Variants of a minibinder against Staphylococcus aureus SAS0884

The target is the putative phosphoesterase SAS0884 from Staphylococcus aureus.

Target sequence: MILGLALIPSKSFQEAVDSYRKRYDKQYSRIKPHVTIKAPFEIEDGDLDSVIEQVRARINGIPAVEVHATKASSFKPTNNVIYFKVAKTDDLEELFNRFNGEDFYGEAEHVFVPHFTIAQGLSSQEFEDIFGQVALAGVDHKEIIDELTLLRFDDDEDKWKVIETFKLA

Starting binder sequence: GPIILDFSEEELEELLREAKEYLEEGIESEMVEILMEMFGVTVDGLVEFLEIVREGGKLGKPFKFSHDGQDYKIIVRR

None of these binders has been made or tested; all structures and binding effects are predictions.

Q: What happens on changing the binder's glycine 56 to valine, in helix 3?

A: The variant is predicted to bind worse. Gly56 only grazes the target's Val111, and with valine the binder has no reliable placement. A branched side chain may be too bulky here. The starting sequence remains the working design.

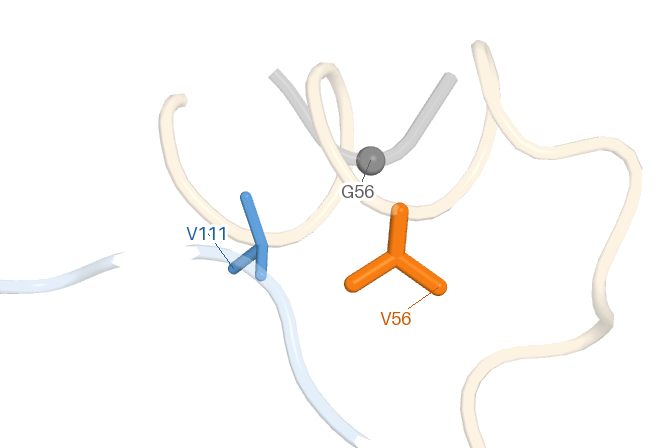
Glycine 56 to valine near the target's Val111, with the old residue gray, the new one orange and target residues blue. Dashes in these pictures mark polar contacts in a single prediction; some don't hold up in repeat predictions, and the text doesn't count them.

Q: How about isoleucine 52 to tyrosine, one turn earlier?

A: This is predicted to diminish binding greatly. Ile52 rests against the target's Phe75 and Val113, a hydrophobic patch. Tyrosine yields no dependable complex, perhaps because its large, rigid ring does not fit.

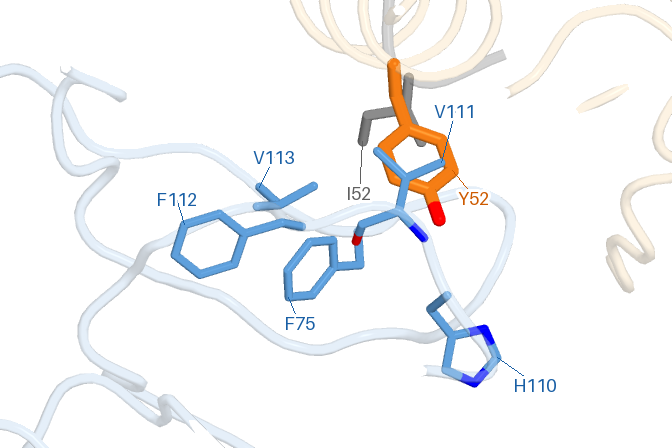
Isoleucine 52 to tyrosine, overlaid on the working design's pose near the target's Phe75, Val111 and Val113.

Q: In helix 2, what does phenylalanine 39 to isoleucine do?

A: It ranks far worse. Phe39 lies against the target's Pro77, and the variant's pose is uncertain. Aromatic faces pair well with proline rings, an interaction that isoleucine probably cannot replace despite being hydrophobic.

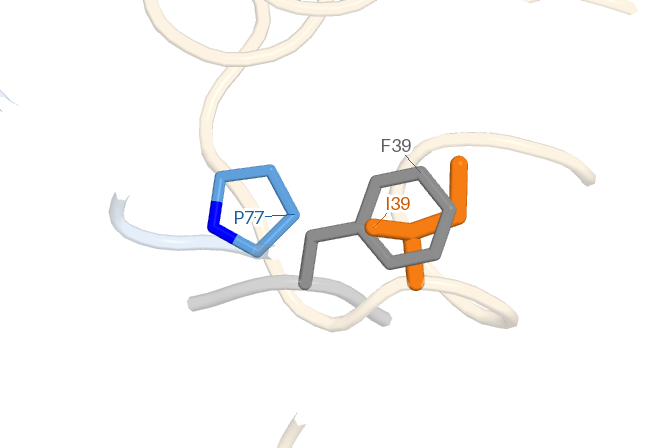
Phenylalanine 39 to isoleucine beside the target's Pro77.

Q: And histidine 67 to phenylalanine, in strand 2?

A: The edit is computed to be unfavorable. His67 also meets the target's Pro77, while phenylalanine leaves the complex poorly defined. Histidine's smaller size or polarity may suit this target loop better.

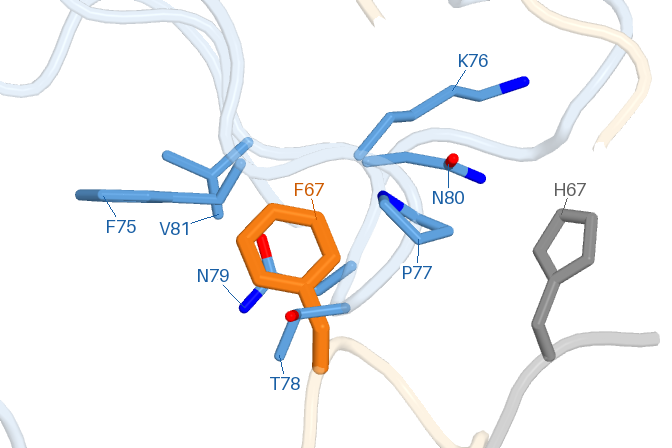
Histidine 67 to phenylalanine, overlaid on the working design's pose by the target loop containing Pro77, Thr78 and Asn79.

Q: Back in helix 3, what follows from phenylalanine 49 to valine?

A: The variant is expected to be a much weaker binder. Phe49 is another ring against the target's Pro77. With valine no convincing pose emerges, plausibly because the short side chain cannot reach the proline.

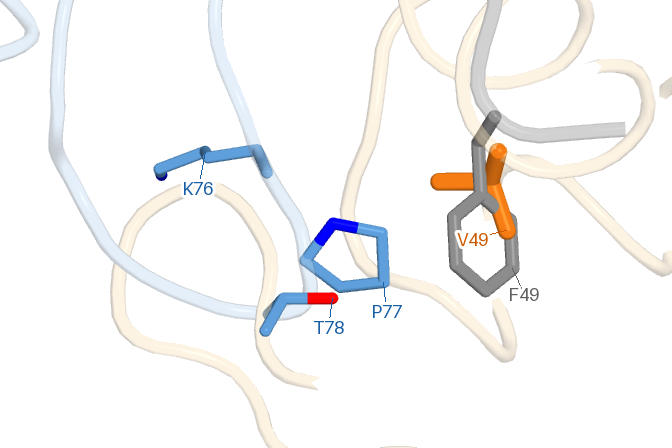
Phenylalanine 49 to valine, overlaid on the working design's pose near the target's Lys76, Pro77 and Thr78.

Q: What if helix 3 takes both glutamate 48 to aspartate and isoleucine 52 to leucine?

A: The pair ranks worse. Glu48 forms salt bridges with the target's Lys71 and Lys85, while Ile52 covers the hydrophobic patch. Both edits preserve chemical character, yet the binder cannot be placed reliably. This variant alone cannot say which is responsible.

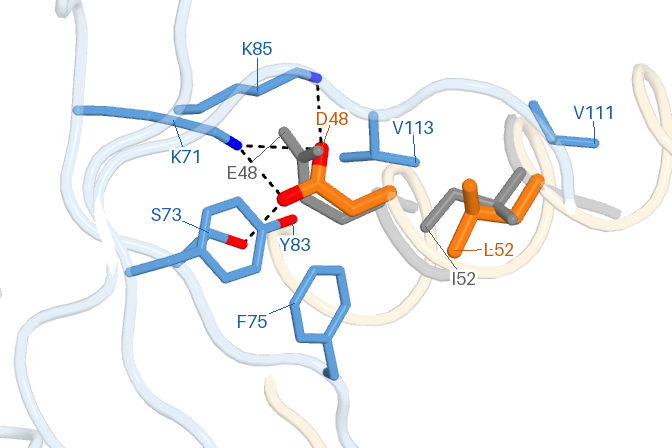
Glutamate 48 to aspartate and isoleucine 52 to leucine, with the target's Lys71, Phe75, Lys85 and Val113.

Q: How does glutamate 48 to aspartate fare alone?

A: It is predicted to boost binding and enters the working design. Asp48 keeps both salt bridges and adds a hydrogen bond to the target's Ser73, so the shorter acid seems better positioned. This points to leucine as the liability in the previous pair.

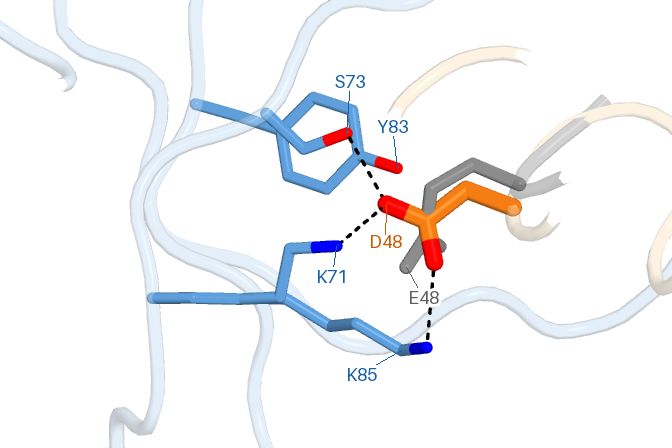
Glutamate 48 to aspartate among the target's Lys71, Ser73, Tyr83 and Lys85.

Q: With Asp48 in place, what about isoleucine 52 to methionine?

A: This variant is predicted to bind worse. Methionine touches the target's Phe75 and Val113 just as isoleucine does, so the contacts do not explain the difference. Holding its more flexible chain still may carry a cost.

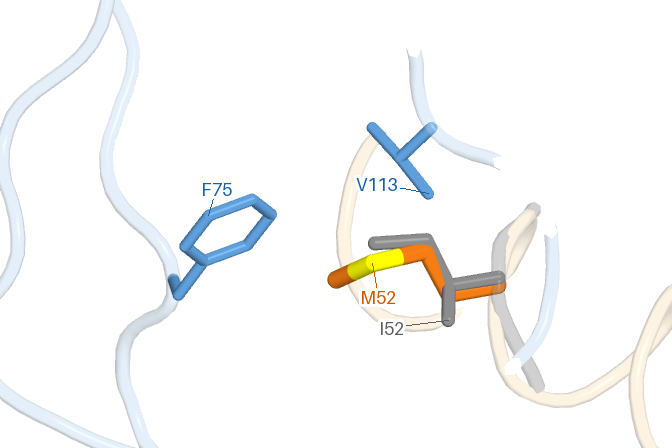
Isoleucine 52 to methionine with the target's Phe75 and Val113.

Q: And isoleucine 52 to phenylalanine?

A: It is computed to be highly unfavorable. Isoleucine's fit on the hydrophobic patch gives way to an uncertain pose. Since both aromatic replacements fare badly, bulk is a likelier problem than tyrosine's hydroxyl. The patch appears to select for shape as well as hydrophobicity.

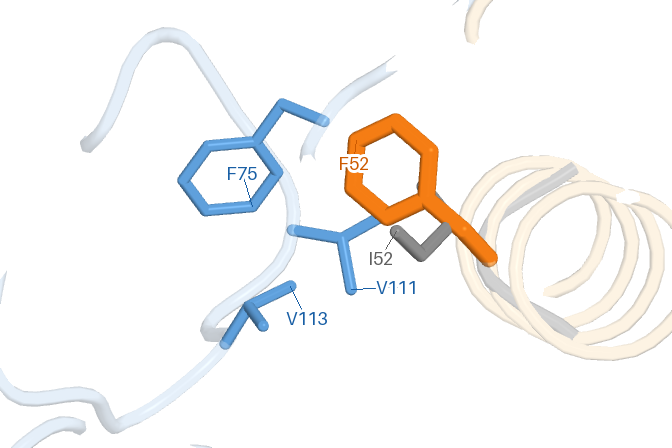
Isoleucine 52 to phenylalanine with the target's Phe75, Val111 and Val113.

Q: What comes of glycine 45 to glutamine, earlier in helix 3?

A: The variant ranks better and becomes the working design. Gly45 has no consistent partner, whereas Gln45 brushes the target's Ser74, Lys76, Phe127 and Phe131. The binder's Val41 also gains contact with the target's Pro77. These additions may help, and glutamine may steady the helix more than flexible glycine does.

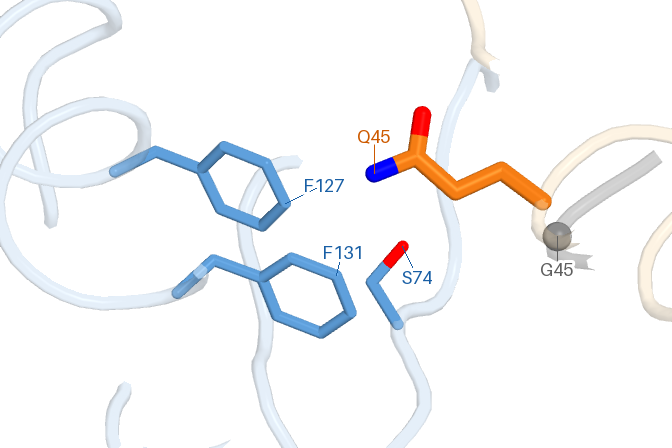
Glycine 45 to glutamine near the target's Ser74, Phe127 and Phe131.

Q: In a binder loop, what is the effect of lysine 61 to tyrosine?

A: The edit is predicted to diminish binding. Lys61 lightly touches the target's Ala108 and Glu109, but tyrosine reaches only Ala108. Removing the positive charge may sacrifice a weak attraction to that glutamate.

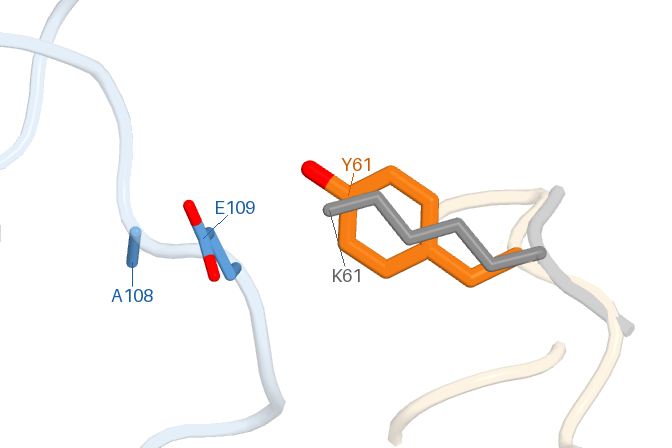
Lysine 61 to tyrosine near the target's Ala108 and Glu109.

Q: How about glutamate 55 to phenylalanine, in helix 3?

A: A much weaker binder is expected. Glu55 makes a salt bridge with the target's Lys88 and leans on its Val111. Phenylalanine gives no trustworthy pose, which suggests that hydrophobic bulk is a poor substitute for the charge pair.

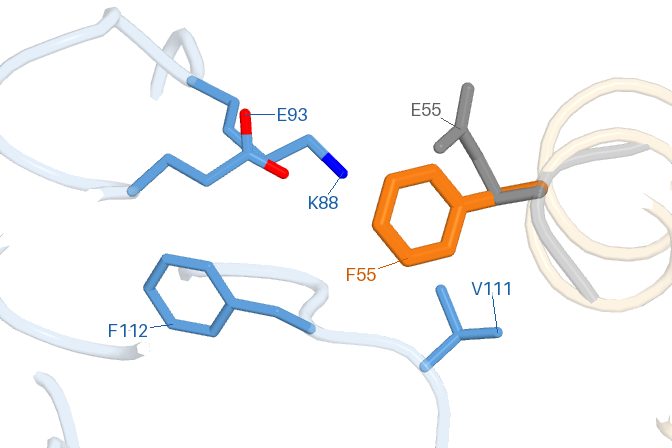
Glutamate 55 to phenylalanine, overlaid on the working design's pose near the target's Lys88, Glu93 and Val111.

Q: What happens with leucine 12 to phenylalanine in helix 1, together with glycine 40 to glutamine in a loop?

A: The combination is computed to be favorable, and both edits are carried forward. Position 12 has no lasting target contact before or after, and position 40 skims the target's Lys76 either way. The binder's Glu51 even loses a salt bridge with the target's Lys85. The contacts leave the gain unexplained, and neither edit can be credited alone.

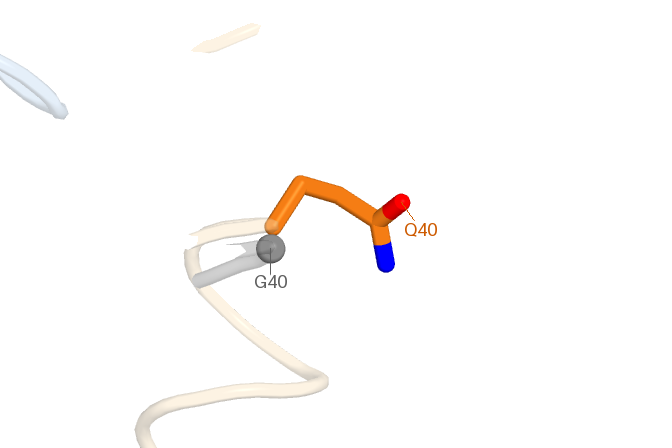
Glycine 40 to glutamine, with no target residue close enough to draw.

Q: Returning to helix 3, what does aspartate 48 to arginine do?

A: The variant is predicted to bind far worse. In the working design, Asp48 pairs with the target's Lys71 and hydrogen bonds to its Ser73. Arginine leaves the pose unresolved, probably because it brings a long, positive side chain toward the target's lysines.

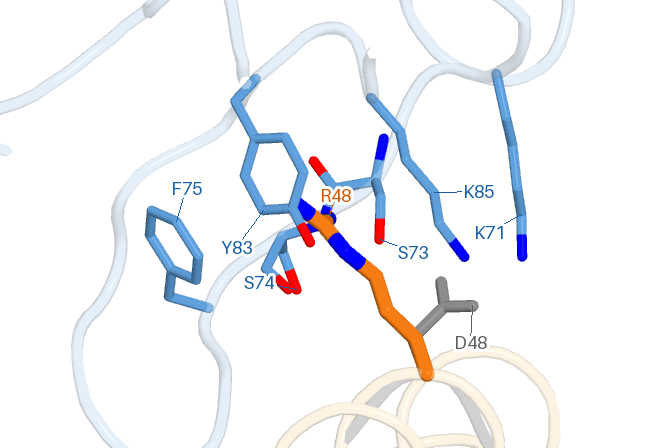
Aspartate 48 to arginine, overlaid on the working design's pose near the target's Lys71, Ser73 and Lys85.

Q: What about glycine 56 to alanine, in the same helix?

A: This is predicted to boost binding, and the edit is kept. Alanine, like glycine, only grazes the target's Val111, so no new contact accounts for it. A methyl group may stabilize the helix while fitting where valine, tried in the starting binder, seems too large.

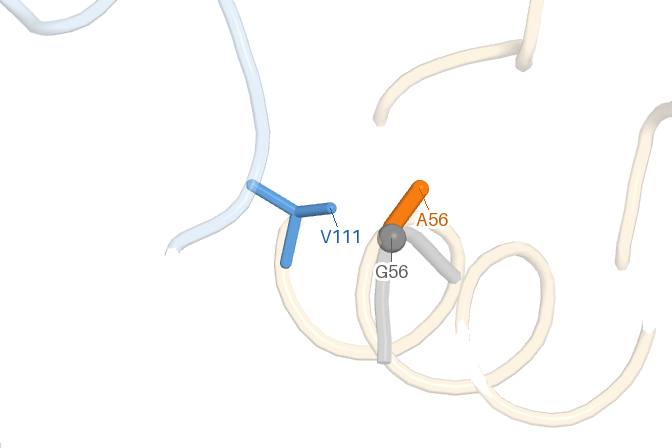
Glycine 56 to alanine near the target's Val111.

The best design overall carries leucine 12 to phenylalanine, glycine 40 to glutamine, glycine 45 to glutamine, glutamate 48 to aspartate and glycine 56 to alanine. It ranks far better than the start, and its interface is predicted with confidence.

Its sequence: GPIILDFSEEEFEELLREAKEYLEEGIESEMVEILMEMFQVTVDQLVDFLEIVREAGKLGKPFKFSHDGQDYKIIVRR

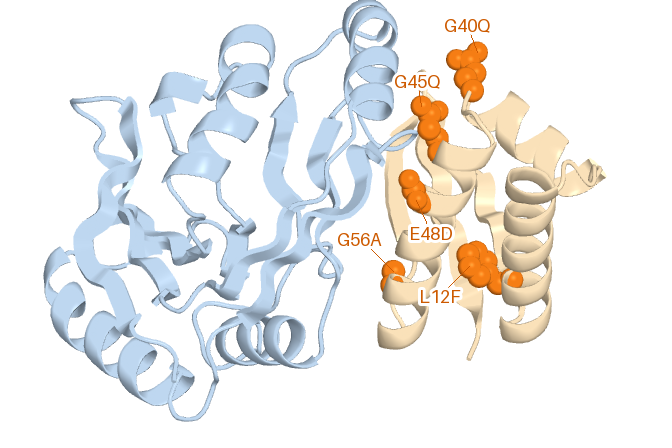
The whole final complex, with the target pale blue, the binder pale orange and side chains that differ from the start as orange spheres.

The predictions favor a binder that surrounds the target's Pro77 with rings: Phe39, Phe49 and His67, joined by Phe65, which no variant changes. They favor isoleucine at binder position 52, against the target's Phe75 and Val113. The binder's Val41 and Leu59, also unvaried, add hydrophobic contacts with the proline's loop and the target's Val111, respectively.

They also favor acids facing the target's lysines: aspartate at 48 for Lys71, Lys85 and nearby Ser73, and glutamate at 55 for Lys88, even with the target's Glu93 close by. The binder's Asp44 supplies another salt bridge to Lys71. Where helix 3 meets the target lightly, glutamine at 45 and alanine at 56 are preferred over glycine.

The predictions disfavor trading the rings at 39 or 49 for branched side chains, replacing His67 with phenylalanine, reversing the charge at 48, placing aromatics at 52, 55 or 61, and using valine at 56. At position 52, even leucine and methionine appear to suit this target less well than isoleucine.